# Reshaping a minibinder against a staphylococcal MarR regulator

The surface this minibinder covers, on a MarR family transcriptional regulator from Staphylococcus, is mostly helical, with hydrophobic patches bordered by acidic side chains. The binder meets it with three helices and their loops. Every structure and binding change here is a computational prediction rather than an observation.

Target: MNEKEFEYRDIKFIGKLSSKIYRRGNIYITEKLKPYGINYIQMMCLVALYIEDGIRQEEIVEDIGIDKASVTRAIKSLEDNAYLTRTRNESDKRAFNLYLTDKAMEFKEISWKFLSEWELMISEGIDDKDKAIAFNVLNQMSINADKYYKDEN

Starting binder: MRFRFSRFFRYATYRLEIFAKSTKDPEAREILKEVAEKFLEQAKENGRSSFAQKFLEEIIDYLSQ

Predicted structure:
Amino acid sequence: MNEKEFEYRDIKFIGKLSSKIYRRGNIYITEKLKPYGINYIQMMCLVALYIEDGIRQEEIVEDIGIDKASVTRAIKSLEDNAYLTRTRNESDKRAFNLYLTDKAMEFKEISWKFLSEWELMISEGIDDKDKAIAFNVLNQMSINADKYYKDEN
Amino acid sequence: MRFRFSRFFRYATYRLEIFAKSTKDPEAREILKEVAEKFLEQAKENGRSSFAQKFLEEIIDYLSQ
Repeated sequence: MNEKEFEYRDIKFIGKLSSKIYRRGNIYITEKLKPYGINYIQMMCLVALYIEDGIRQEEIVEDIGIDKASVTRAIKSLEDNAYLTRTRNESDKRAFNLYLTDKAMEFKEISWKFLSEWELMISEGIDDKDKAIAFNVLNQMSINADKYYKDEN
Repeated sequence: MRFRFSRFFRYATYRLEIFAKSTKDPEAREILKEVAEKFLEQAKENGRSSFAQKFLEEIIDYLSQ
């Protein structure tokens, strides 16, 4: 085995490992959210608003990076269940700004808890320095992956 | 438009706060502070709201203590 074969194999493992971590995390979080009637996509929508309340619906679609139809349905369901309200944008009547309700704010601590629990579970046996390095590296890889993605606008 | 940067910016910022508040190791905190500073630079370059920038500034301040 030469040096280049080893490097190629390492690249393939990163993709499969990240996919497994995401899929297993999705299952865990989805099960924890069931008693609250919130699915994973809905939770991602709420997280976006916890960081920036009042943003436009299209900004959430862009931020999450999942198909527009799924995000749109999640937002509608959150509105129907009183987690958020939609208000027409004053400058652009075709756009909606999304606002968290008190119900959503009560859910914020629960969402932080479940995400933190998953992080602790997958970080078993990893010291804090290595976790921080991994976070930095994976975040840079995510940014790099976006550089060549074509916008579907 | 050929590029869109930081599609997961808000989610990553949310996770960064979780890490920042759970990490006590000085080397880990310094690494996370550098990540937060990079996020803030990107937020400014991409015209993210002052609310998002303030959120990141608070993370940086927390990690600087």

Swaps always refer to the binder. Each variant is built on, and compared with, the best design so far.

## E17L/A28S

E17, in helix 1, hydrogen-bonds to target W112, and A28, in helix 2, rests against target D128. E17L/A28S is predicted to impair binding. S28 adds hydrogen bonds to the target backbone, but L17 only leans on the tryptophan. Losing the polar partner for that ring may outweigh the gain.

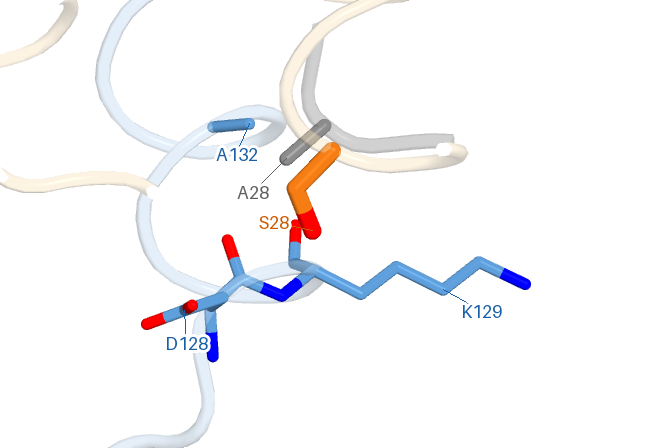
A28S beside target D128, K129 and A132, with the old side chain gray, the new one orange and the target's residues blue. Each close-up shows one of several predicted models, with close polar atoms joined by dashes; some don't hold up in repeat predictions, and the text doesn't count them.

## F5N/F9Y/I18Y/F39A

F5 and F9 only graze the target, while I18 sits on target W112 and S116, and F39 on target N139. These swaps make predicted binding weaker. Y18 merely brushes target L120, and the other new residues find no lasting partner. Lost packing at 18 and 39 is the likely cost.

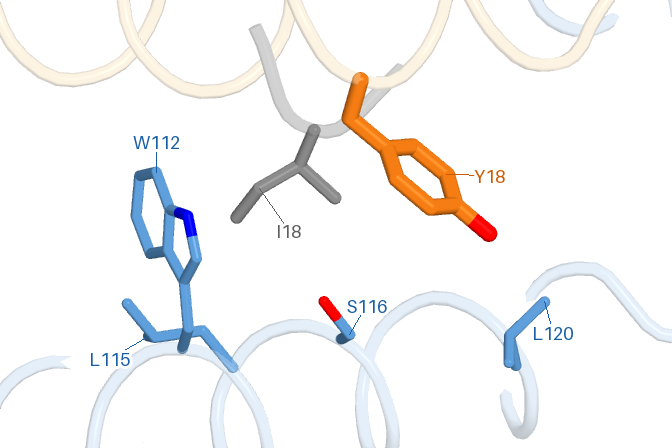
I18Y near target W112, L115, S116 and L120.

## F8L

F8, in the leading loop, lies against target I64. Modeling suggests that the binder retains its affinity with F8L. L8 makes a main-chain hydrogen bond with target D63, so the ring seems dispensable here. The swap is not kept.

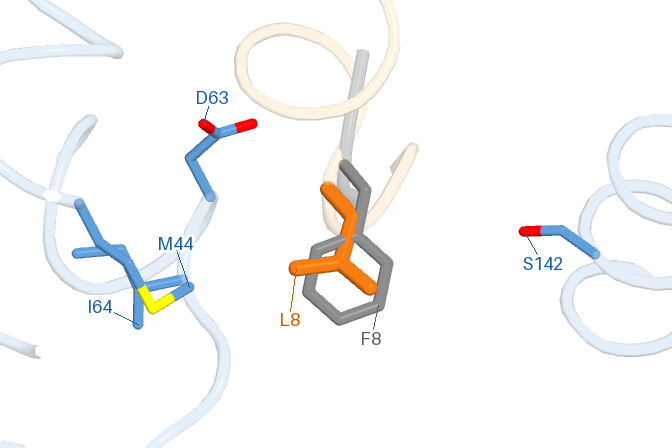
F8L near target M44, D63 and I64.

## R7E/A12F/E17I

R7 contacts target D146 and Y149, A12 skims target F135 and N139, and E17 bonds to target W112. The way I read the prediction, this set is a loss for binding. F12 reaches target F135, but E7 shifts to target D63 and I17 leaves the tryptophan. Removing the acid at 17 again accompanies a setback, though neither variant isolates it.

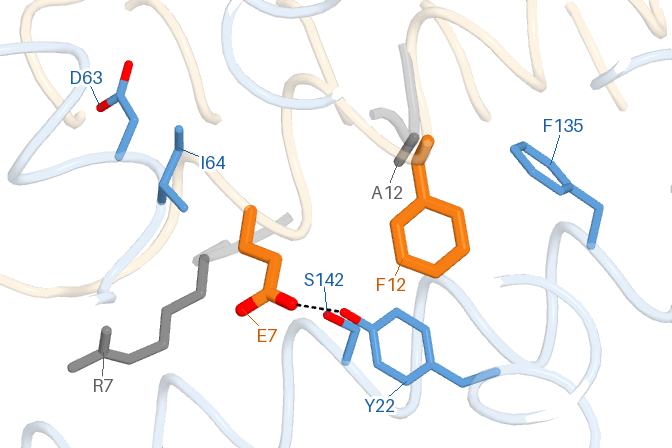
R7E and A12F near target D63, I64 and F135, with the old binder laid onto the new pose.

## I31L/F51R

I31 nestles against target A132 and I133, and F51, in helix 3, against target I51 and E52. With I31L/F51R, the model suggests the binder may well bind just as before. L31 keeps the same partners, while R51 trades target I51 for a salt bridge with target D53, perhaps an even exchange. Neither is kept.

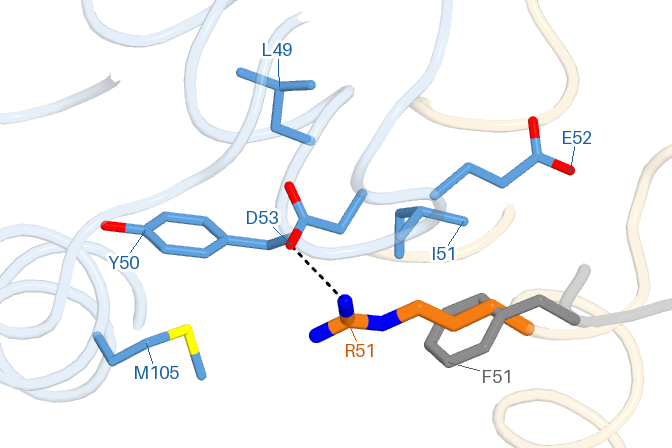
F51R beside target I51, E52 and D53.

## F55Y

F55, also in helix 3, rests on target I51. F55Y is predicted to improve binding, and it is carried forward. The tyrosine keeps that contact, while binder F8, F9 and Y14 pick up new ones. The hydroxyl has no evident partner, so the local contacts don't explain the gain.

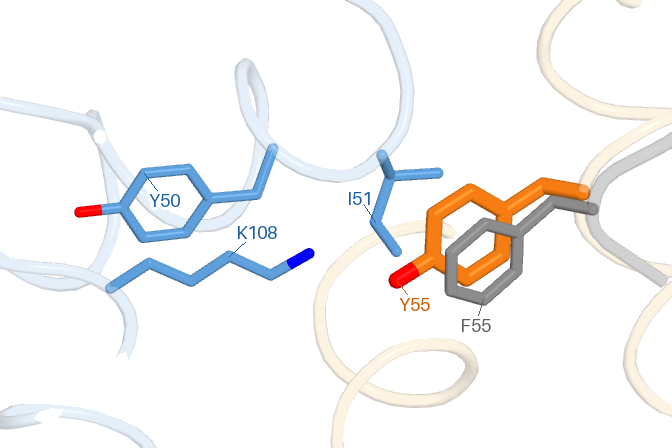
F55Y near target Y50, I51 and K108.

## F5R/E17D/D25N

F5 now touches target K147, E17 lies on target W112, and D25, in the loop after helix 1, meets target D128. Together the swaps make computed binding stronger, and all are kept. R5 forms a salt bridge with target E59, while D17 and N25 keep their partners. Placing a positive charge by the acidic patch plausibly helps, though the credit is shared.

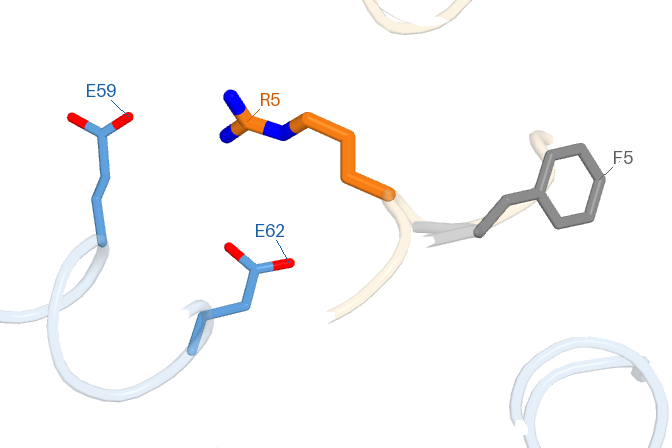
F5R near target E59 and E62, with the old binder laid onto the new pose.

## F3K/N25D/K38Q

F3 has no stable partner, N25 meets target D128, and K38 only brushes target N136 and Q140. Modeling suggests that affinity holds steady. K3 stays free, D25 keeps its contact and Q38 remains peripheral, so these positions look tolerant. The swaps are dropped.

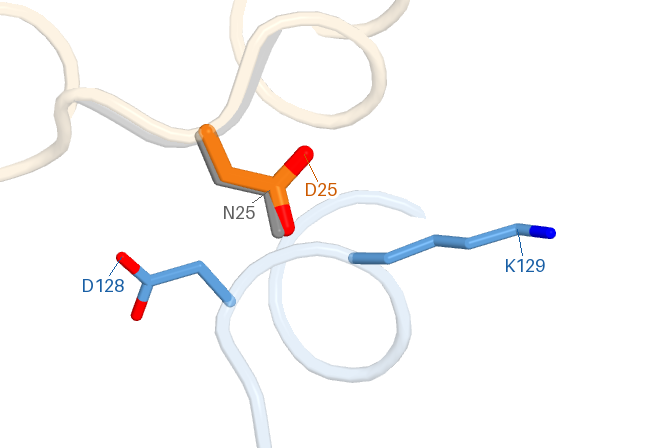
N25D beside target D128 and K129.

## R15I/F51Q

R15 lies on target L115 and pairs with target E119, while F51 now touches target D53. As modeled, R15I/F51Q is a gain for binding, and both stay. I15 fits against target L115 and F135, and Q51 hydrogen-bonds to the backbone of target D53. Each seems better matched to its surroundings, enough to offset lost salt bridges at binder positions 15 and 5.

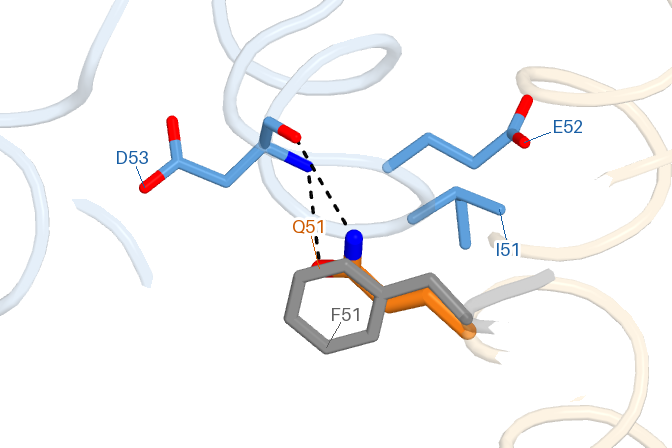
F51Q beside target I51, E52 and D53.

## R10P/S22Q

R10, early in helix 1, lies across target A48 and I51 and forms salt bridges with target E52, E59 and D63. S22 has no regular contact. With R10P/S22Q, predicted binding stays much the same. Proline, which a helix tolerates near its start, keeps the contacts with target A48 and I51. Q22 reaches target S116, L120 and K131, perhaps repaying the lost charge pairs. The variant is set aside.

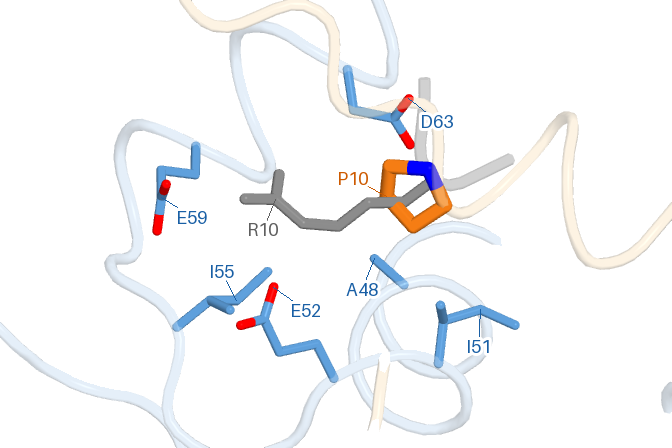
R10P near target A48, I51, E52, E59 and D63.

## R7P/R10P/S22Q/N46E

The same pair returns with swaps at R7, which holds target D146 and Y149, and at N46, which has no steady partner. This combination is expected to improve binding and becomes the best design so far. P7 settles on target G65, E46 stays free, and R5 now bridges to target E52 and E59.

Since R10P/S22Q alone is neutral, the difference involves R7P, N46E or both. My guess is that the prolines shape the loop so that R5 takes over the acids R10 vacates.

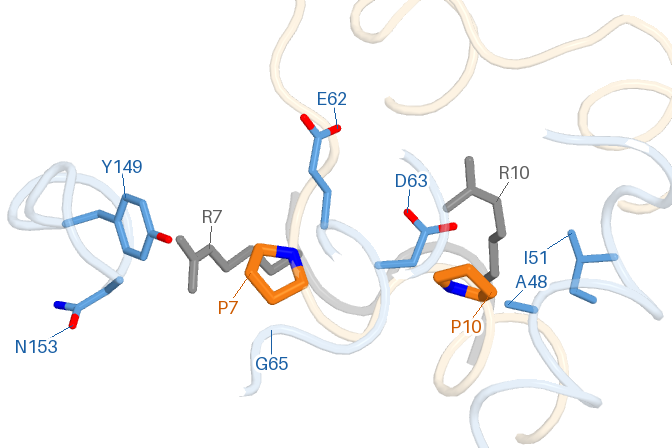
R10P and R7P near target A48, I51, D63, G65 and Y149.

## R5K/I15V/N25E

R5 pairs with target E52, E59 and D63, I15 rests on target L115 and E119, and N25 holds target D128. These swaps make predicted binding much weaker. E25 keeps its contacts, but V15 lets go of target L115 and K5 hardly reaches target E62. Lysine keeps the charge yet lacks arginine's broad guanidinium group, which may be needed to span the acids.

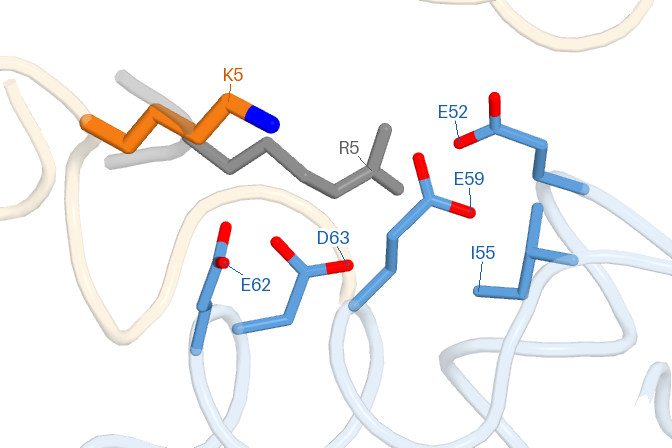
R5K near target E52, E59, E62 and D63.

## T23V

T23, just past helix 1, touches target D128. Modeling suggests that the binder keeps its affinity with T23V. The similarly shaped valine makes the same contact, so the hydroxyl appears to matter little. Threonine stays.

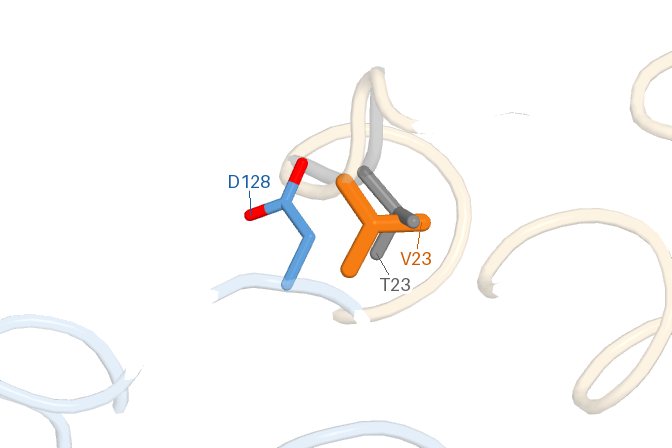
T23V beside target D128.

## S6R/I15R/D17S

S6 grazes target D63, I15 sits on target L115 and E119, and D17 on target W112. To my eye, the prediction is a large loss for binding. R15 regains its bridge to target E119 and S17 still meets the tryptophan. R6, however, lands on target E59, and R5 loses target E52 and E59. The neighboring arginines may compete, although undoing I15 and removing the acid at 17 could also contribute.

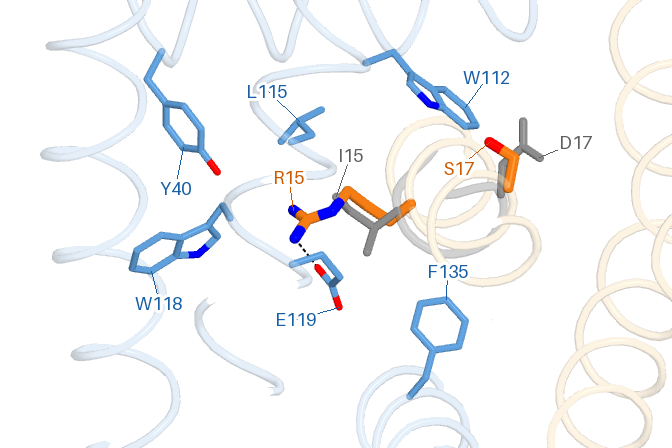
I15R and D17S near target W112, L115, E119 and F135.

## S6P/P10Y/I18F/R48K

S6 skims target D63, P10 covers target A48 and I51, and I18 lies on target W112, L115 and S116. R48, in the loop before helix 3, pairs with target E52 and D63. With these swaps, the binder is expected to bind far less avidly.

Y10 spreads onto target E52 and I55, and F18 trades target L115 for E119 and L120, while P6 stays marginal. K48 loses its salt bridges, and R5 loses those to target E52 and E59. The added aromatic contacts apparently cannot replace that network.

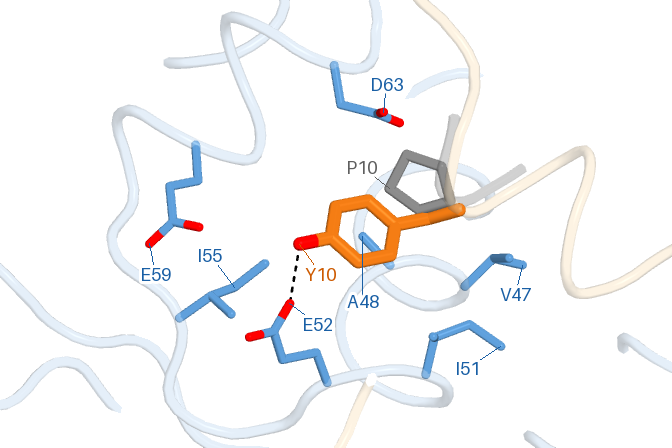
P10Y near target A48, I51, E52, I55 and D63.

## R5Q/E27N/I31M

R5 grips the acidic patch, E27 pairs with target K129, and I31 lies on target A132, I133 and N136. This set is predicted to impair binding severely. Q5 drifts toward target D146 and K150, N27 loses its partner, and M31 gives up target N136. Salt bridges vanish at both ends of the interface, which likely explains the drop.

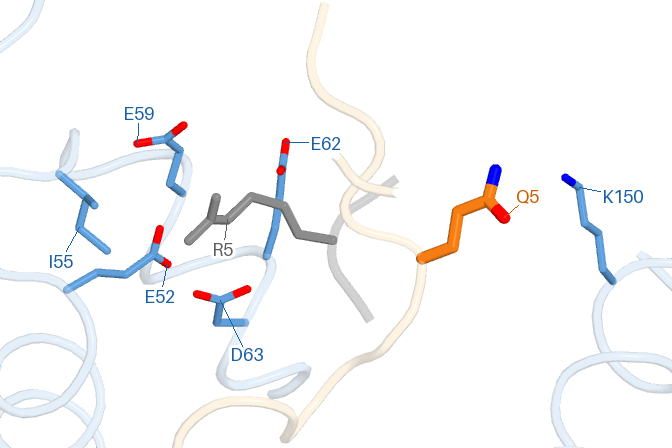
R5Q near target E52, E59, D63 and K150.

## What this target wants

The best design overall carries F5R/R7P/R10P/R15I/E17D/S22Q/D25N/N46E/F51Q/F55Y. It is predicted to bind far better than the start, and the model is confident of its interface.

Final binder: MRFRRSPFFPYATYILDIFAKQTKNPEAREILKEVAEKFLEQAKEEGRSSQAQKYLEEIIDYLSQ

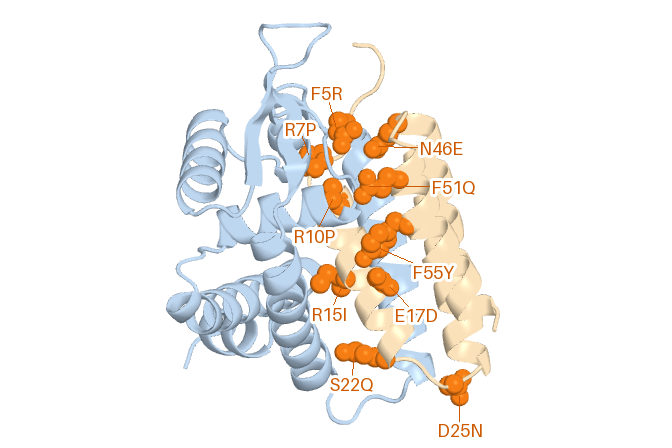
The final complex, with the target pale blue, the binder pale orange and the changed side chains as orange spheres.

The predictions favor a hydrophobic center. Binder Y11 and Y14, never swapped, pack into the target and hydrogen-bond to its Y40 and S111, respectively. Isoleucines at 15 and 18 cover target L115, while L16, F19, L32 and V35 surround target F135. Tyrosine at 55, by target I51, is the only swap tried alone that is predicted to help.

Around that center, the models favor arginines at 5 and 48 facing target E52, E59 and D63, along with prolines at 7 and 10. They also favor glutamines at 22 and 51 to reach the target backbone, an acid at 17 by target W112, and E27 opposite target K129.

The things to avoid, judging from predictions for variants with several swaps, are lysine or glutamine in place of R5, anything that pulls it off the acids, aromatic rings at 18, and loss of the acid at 17.